Interviewer: The binder covers a patch on a bacterial prophage protein, where the face of a helix meets short strands and loops. We start from a 69-residue minibinder.

The target is: MNHISPKPSKSITGIMCTTFGHKYKVTRKVTNHINEYKCSHCGKEVTDNMSGKLEVLTYKIKKVNSTLSVYFQKRSSRVTRQSA

The starting design is: SEEEALRRRRMGAVEMVAEDAADSPNAKEIRRYRREFIDVMSNENLSVRERLDAGFDILEKIVAVGLAN

The predicted pose of the binder on its target:
Amino acid sequence: MNHISPKPSKSITGIMCTTFGHKYKVTRKVTNHINEYKCSHCGKEVTDNMSGKLEVLTYKIKKVNSTLSVYFQKRSSRVTRQSA
Amino acid sequence: SEEEALRRRRMGAVEMVAEDAADSPNAKEIRRYRREFIDVMSNENLSVRERLDAGFDILEKIVAVGLAN
Repeated sequence: MNHISPKPSKSITGIMCTTFGHKYKVTRKVTNHINEYKCSHCGKEVTDNMSGKLEVLTYKIKKVNSTLSVYFQKRSSRVTRQSA
Repeated sequence: SEEEALRRRRMGAVEMVAEDAADSPNAKEIRRYRREFIDVMSNENLSVRERLDAGFDILEKIVAVGLAN
């Protein structure tokens, strides 16, 4: 029985994730304690928040995370392998 | 160890590690500093120079806490 079947691709996976939960995979490590995640089913993107929970990865937060990631990487890789 | 990390992800080990890291003082500090960075860079009451100065200070704190782990 079809409840609504015009173009049910992404809507259906979103409903299943809301009902059964998301399966998050790390997509980017920002720092040792901040990651970005993406649901492997519906594609929802989230990141760690200051309460220790996950929050929606908005464009503003993604830009901030990108800045942190670059800065963190530069500081952690100052010991260059080019010493040879 | 990379194999162990992948195996833990399949088994949902990320949930256990995330729970410990999320509640640690360092994890809380880094996430708090990130919130402060977001607020500073979005604060239209500060000049561009003031935002950059405060922002870089916060970034240094985030790195210091992160590398301490």

Designer: Every structure and binding effect here comes from computation, not measurement. Each candidate mutates the working design, the best binder so far, and is compared with it.

Interviewer: What's the likely effect of Leu59→Val?

Designer: Likely a loss in binding. This shortens a side chain in the binder's third helix, but neither version has a reliable placement on the target, so contacts can't explain the drop.

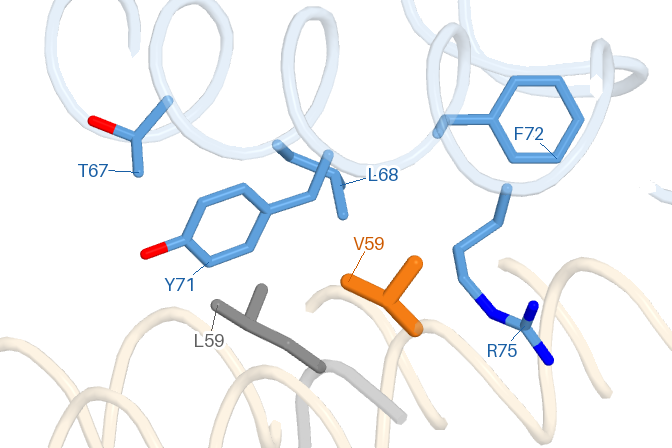
Leu59→Val near target Leu68, Tyr71 and Phe72, with the old side chain gray, the new one orange and target residues blue. Here and below, any dashes link polar atoms that lie close in one sampled model; the text goes by what most predictions agree on, which may be fewer bonds.

Interviewer: Would Ile30→Met make a stronger or a weaker candidate?

Designer: Far stronger, the prediction says, and it becomes the working design. The binder now settles into a definite pose, with Met30, in its second helix, resting against target Thr31, His33, Ile34 and Phe72. Unbranched, flexible methionine may fit where isoleucine cannot.

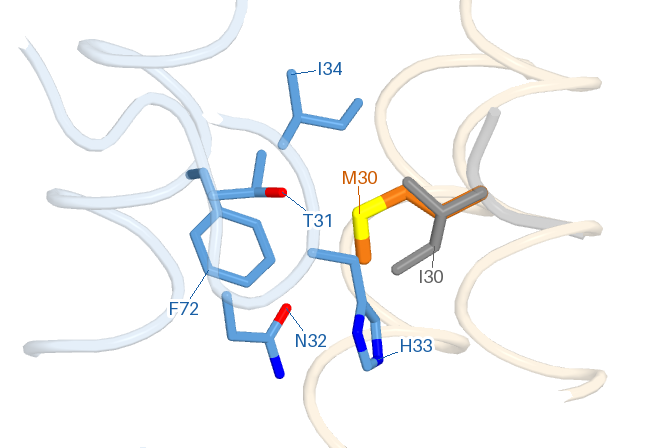
Ile30→Met among target Thr31, His33, Ile34 and Phe72.

Interviewer: How does Ala18→Pro + Met30→Ile + Asn69→Gln affect binding strength?

Designer: Predicted strength falls sharply, and the pose becomes uncertain. Losing Met30 is the obvious suspect. But Asn69, at the binder's tail, was hydrogen-bonding to target His33, and proline could disturb the first helix, although Ala18 had no lasting target contact.

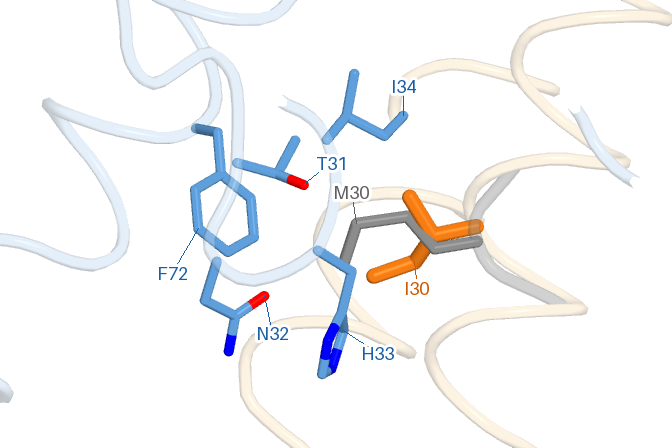
Met30→Ile with target Thr31, His33, Ile34 and Phe72.

Interviewer: Does Met16→Pro + Asn69→Gln compromise recognition of the target?

Designer: No, modelled recognition is about the same, and the working design stays. Position 16, in the first helix, has no steady target contact either way. Gln69 only grazes target Asn32 and His33, so the lost hydrogen bond seems dispensable.

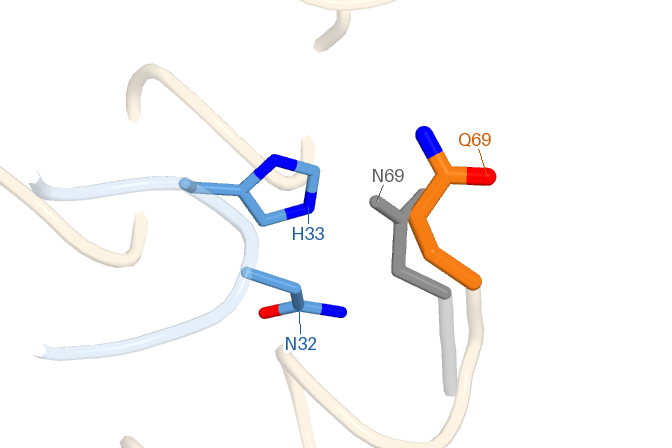
Asn69→Gln beside target Asn32 and His33.

Interviewer: What should we expect from Glu4→Gln + Ala27→Glu + Phe56→Tyr?

Designer: Likely a large loss in binding, with no dependable pose. Of the three original residues, only Ala27, in the second helix, steadily touches the target, at His33. A bigger, charged group may not fit there, though this candidate can't single it out.

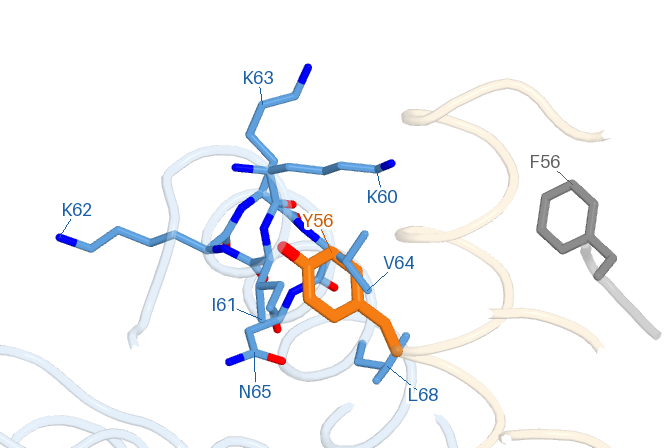
Phe56→Tyr, laid onto the earlier pose, near target Lys60, Val64 and Leu68.

Interviewer: Is the Phe37→Arg variant stronger or weaker?

Designer: Much weaker, by prediction. Phe37, in the second helix, lies against target Val64, and with arginine the binder has no clear placement. That greasy surface probably offers a charge little in return for shedding water.

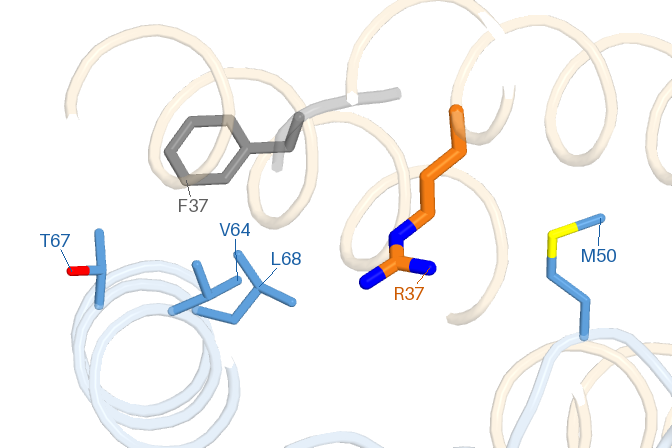
Phe37→Arg, laid onto the earlier pose, near target Val64 and Leu68.

Interviewer: What is the impact of Asp23→Glu + Arg31→Gln + Glu60→Leu?

Designer: Computed binding strength drops steeply, and the pose is unresolved. Asp23, in a loop, only brushed target Ser51 and Gly52. Arg31 lay along target Ile34, Asp48 and Asn49, hydrogen-bonding to the last one's backbone. Glu60 had a hydrogen bond to target Tyr71 and a salt bridge to target Arg75, neither possible for leucine's side chain. Either anchor could account for the loss.

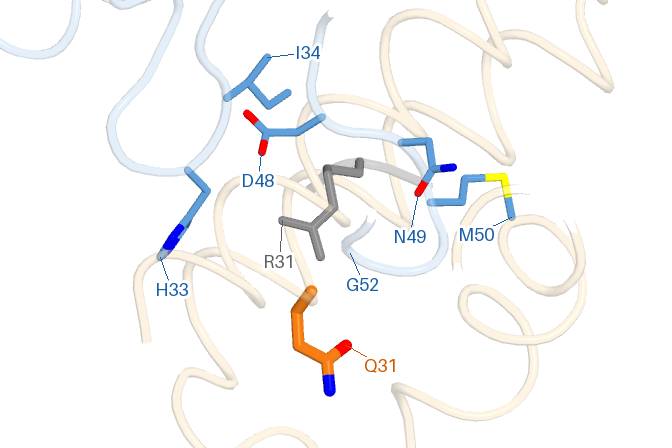
Arg31→Gln, laid onto the earlier pose, near target Ile34, Asp48 and Asn49.

Interviewer: Does Ala5→Glu + Ser42→Leu + Glu60→Asp compromise recognition?

Designer: No, predicted recognition improves, and all three carry forward. Position 5 stays off the interface. Leu42, in the second helix, trades serine's hydrogen bond to target Lys60 for nonpolar contact with Lys60 and Val64. Asp60 no longer packs against target Tyr71 but keeps both polar links.

The pose also shifts. Binder Arg31 leaves target Asp48, reaching Gly52 and the Met50 backbone, while binder Arg34 loses its salt bridge to target Glu55. No single mutation can take the credit.

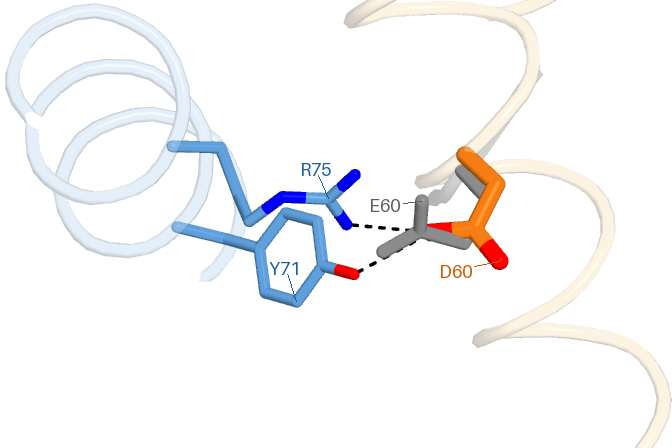
Glu60→Asp with target Tyr71 and Arg75.

Interviewer: What's the likely effect of Gly66→Asn?

Designer: Likely a heavy loss in binding, with no trustworthy pose. Gly66, late in the third helix, hydrogen-bonds through its backbone to target Asn32. Such a close approach may leave little room for a side chain.

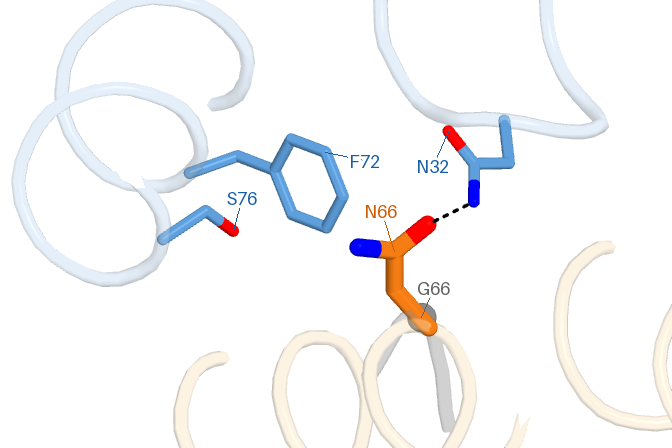
Gly66→Asn near target Asn32, Phe72 and Ser76.

Interviewer: Would Ala27→Phe + Ile62→Phe + Leu67→Asn be stronger or weaker?

Designer: Far weaker in the model, which finds no firm placement. Ala27 touched target His33, while in the third helix Ile62 met target Leu68 and Phe72, and Leu67 met target Val79. The rings may crowd the interface, and asparagine gives up a greasy contact.

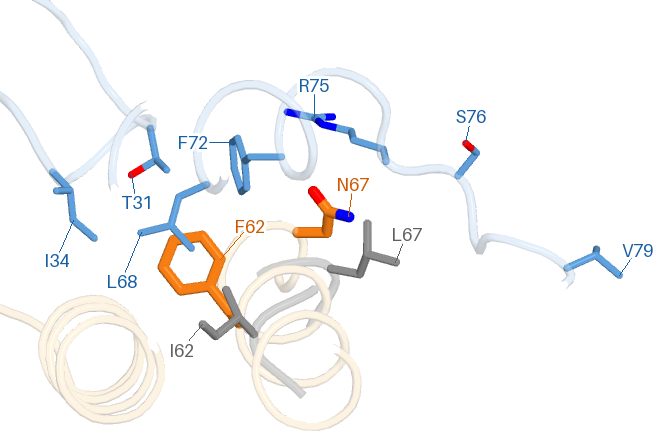
Ile62→Phe + Leu67→Asn near target Leu68, Phe72 and Val79.

Interviewer: What does Ala27→Asn do to binding strength?

Designer: Predicted strength falls a long way, and the pose is again uncertain. This isolates position 27: even a modestly larger, polar residue seems to suit the spot against target His33 poorly.

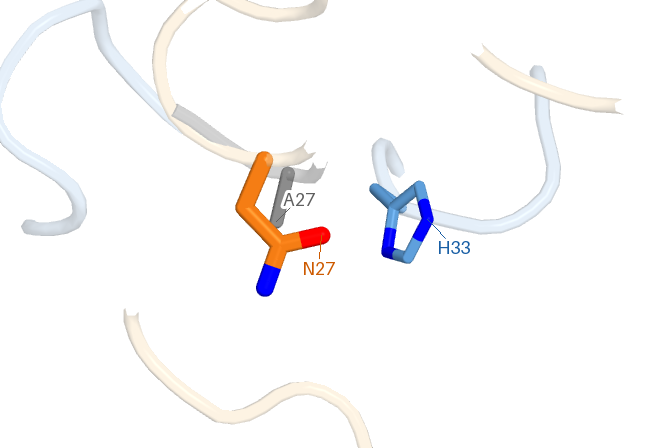
Ala27→Asn beside target His33.

Interviewer: Does Arg32→His + Phe56→Leu + Ile62→Leu compromise recognition?

Designer: Yes, modelled recognition suffers badly. Binder His32 only skims target Met50, which arginine lay against. Leu56 still meets target Tyr71, but Leu62 loses target Phe72 and keeps only Leu68. Binder Leu59 also comes away from Leu68. Thinner packing in several places plausibly adds up.

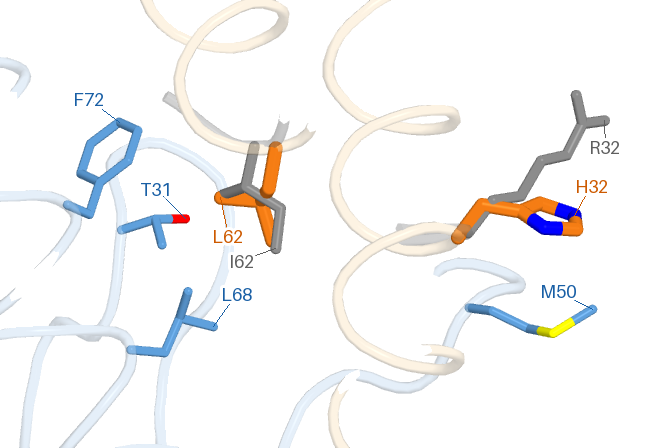
Ile62→Leu + Arg32→His near target Met50, Leu68 and Phe72.

Interviewer: What's the likely result of Ala27→Ser + Arg35→Lys?

Designer: Likely a loss in binding. Ser27 keeps the contact with target His33 and adds a hydrogen bond, while Lys35, in the second helix, rests on target Met50 as arginine did. The contacts don't explain the decline.

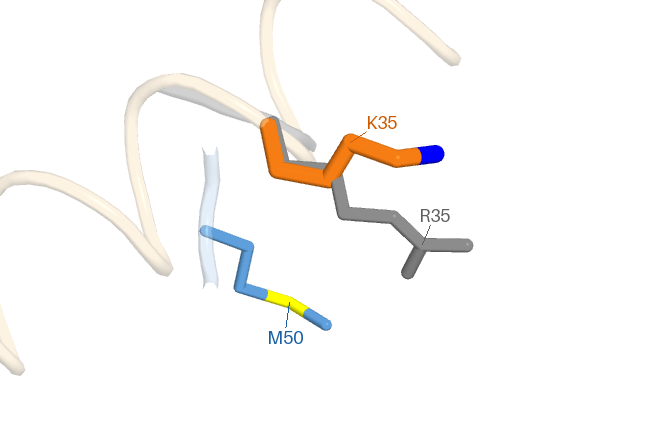
Arg35→Lys beside target Met50.

Interviewer: Is Met30→Ile alone a stronger or a weaker candidate?

Designer: Far weaker, the prediction indicates. Without methionine against target Thr31, His33, Ile34 and Phe72, the binder has no settled pose. Both residues are hydrophobic, so shape probably decides it.

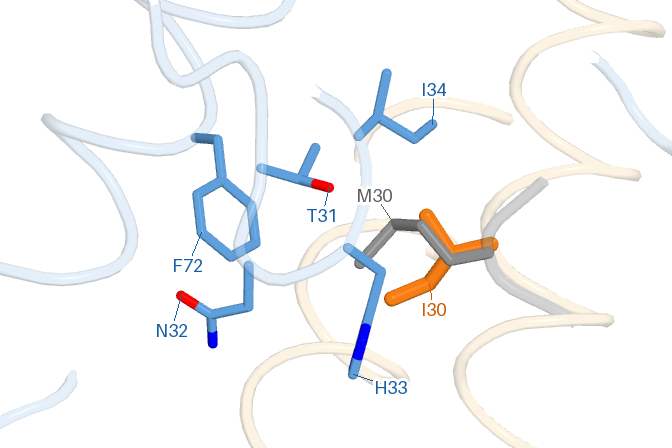
Met30→Ile among target Thr31, His33, Ile34 and Phe72.

Interviewer: What impact does Leu59→Met have on binding strength?

Designer: Computed strength increases, and this becomes the working design. Met59 touches target Leu68 and Tyr71, as leucine did, and binder Phe37 now reaches Leu68 too. A longer, pliable chain may let this cluster settle, which would also fit the shorter valine faring worse.

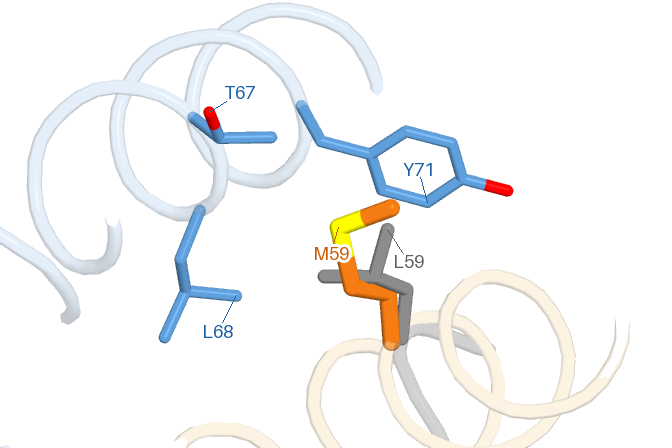
Leu59→Met with target Thr67, Leu68 and Tyr71.

Interviewer: Does Asn69→Gln alone compromise recognition?

Designer: No, predicted recognition is essentially unaffected, and Asn69 stays. Glutamine loses the hydrogen bond and packing with target His33, and binder Met30 slips off target Phe72. Neither contact looks essential.

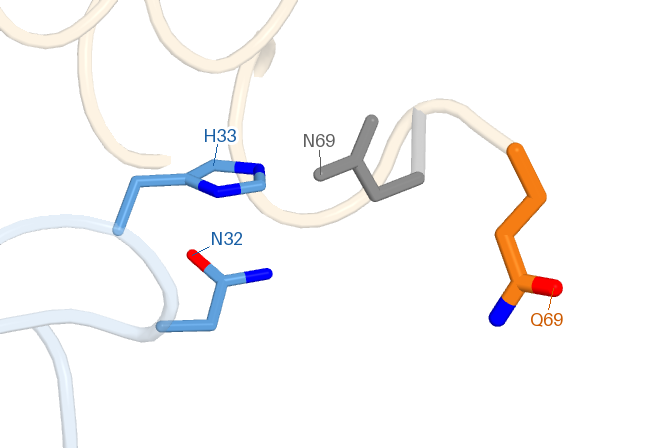
Asn69→Gln near target Asn32 and His33.

Interviewer: What's the likely effect of Met59→Tyr + Leu67→Lys?

Designer: Likely a large loss in binding, with no convincing pose. Met59 sat against target Leu68 and Tyr71, and Leu67 against target Ser76 and Val79. A rigid ring may overfill the first spot, or a charge may spoil the second.

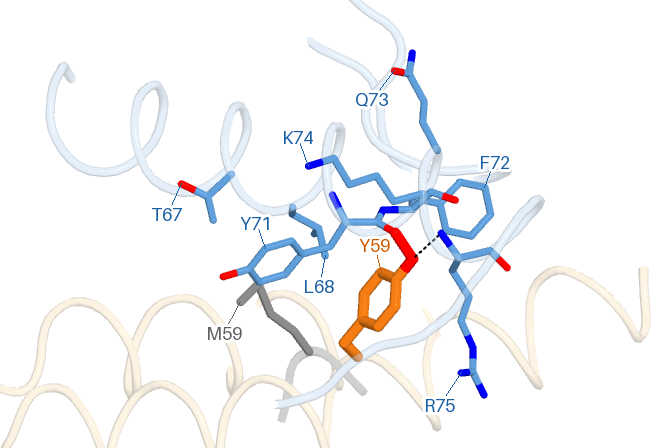
Met59→Tyr near target Leu68, Tyr71 and Phe72.

Interviewer: Would Glu29→Leu + Arg34→His be stronger or weaker?

Designer: Stronger, the model suggests, and both second-helix mutations are kept. Position 29 has no steady target contact either way. Binder His34 retains arginine's packing on target Ile34 and hydrogen bond to Asn65, but drops the bonds to target Thr47 and the Asp48 backbone.

Elsewhere, binder Met41 gains target Val64, binder Asn69 bonds to target Asn32, and Met30 leaves target Phe72. The compact histidine may help the helix seat, but leucine could contribute too.

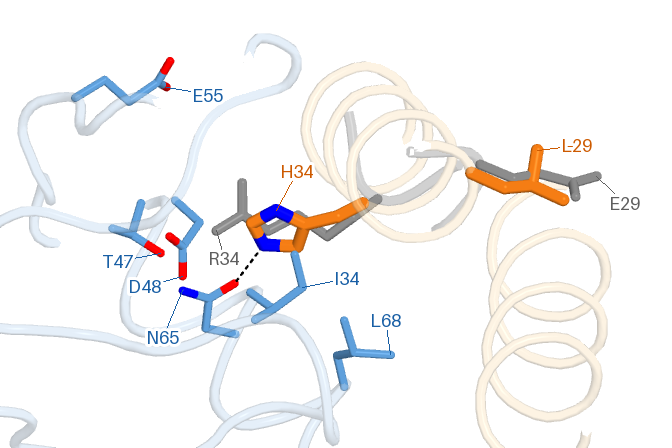
Arg34→His + Glu29→Leu near target Ile34, Thr47, Asp48 and Asn65.

Interviewer: Which design comes out best overall?

Designer: That one, with a confidently modelled interface and far better predicted binding than the start. It carries Ala5→Glu + Glu29→Leu + Ile30→Met + Arg34→His + Ser42→Leu + Leu59→Met + Glu60→Asp.

Its sequence is: SEEEELRRRRMGAVEMVAEDAADSPNAKLMRRYHREFIDVMLNENLSVRERLDAGFDIMDKIVAVGLAN

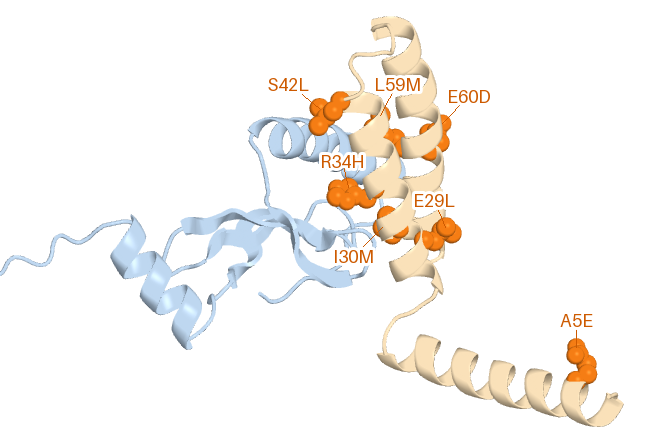
The final complex, with the target pale blue, the binder pale orange and side chains that differ from the start as orange spheres.

Interviewer: So what does this target want from a binder?

Designer: The predictions favor a hydrophobic face built from the second and third helices. The clearest preferences are methionine at binder position 30, against target Thr31, His33 and Ile34, and at 59, against target Leu68 and Tyr71. Binder Phe37, Met41 and Leu42 cover target Val64, while binder Ile62 and Val63 meet target Phe72.

Around that face, the favored design has binder Arg31 bonding to the target's Met50 backbone, His34 to target Asn65, Arg35 to target Glu55, and an acid at 60 holding target Tyr71 and Arg75. None of those polar contacts is tested alone.

The predictions also favor keeping the binder's Ala27 and Gly66 small, since asparagine at either is very costly. They argue against isoleucine at 30, valine at 59 and arginine at 37. Aromatic rings at 59 or 62 and polar residues at 67 are suspect too, though they appear only alongside other mutations.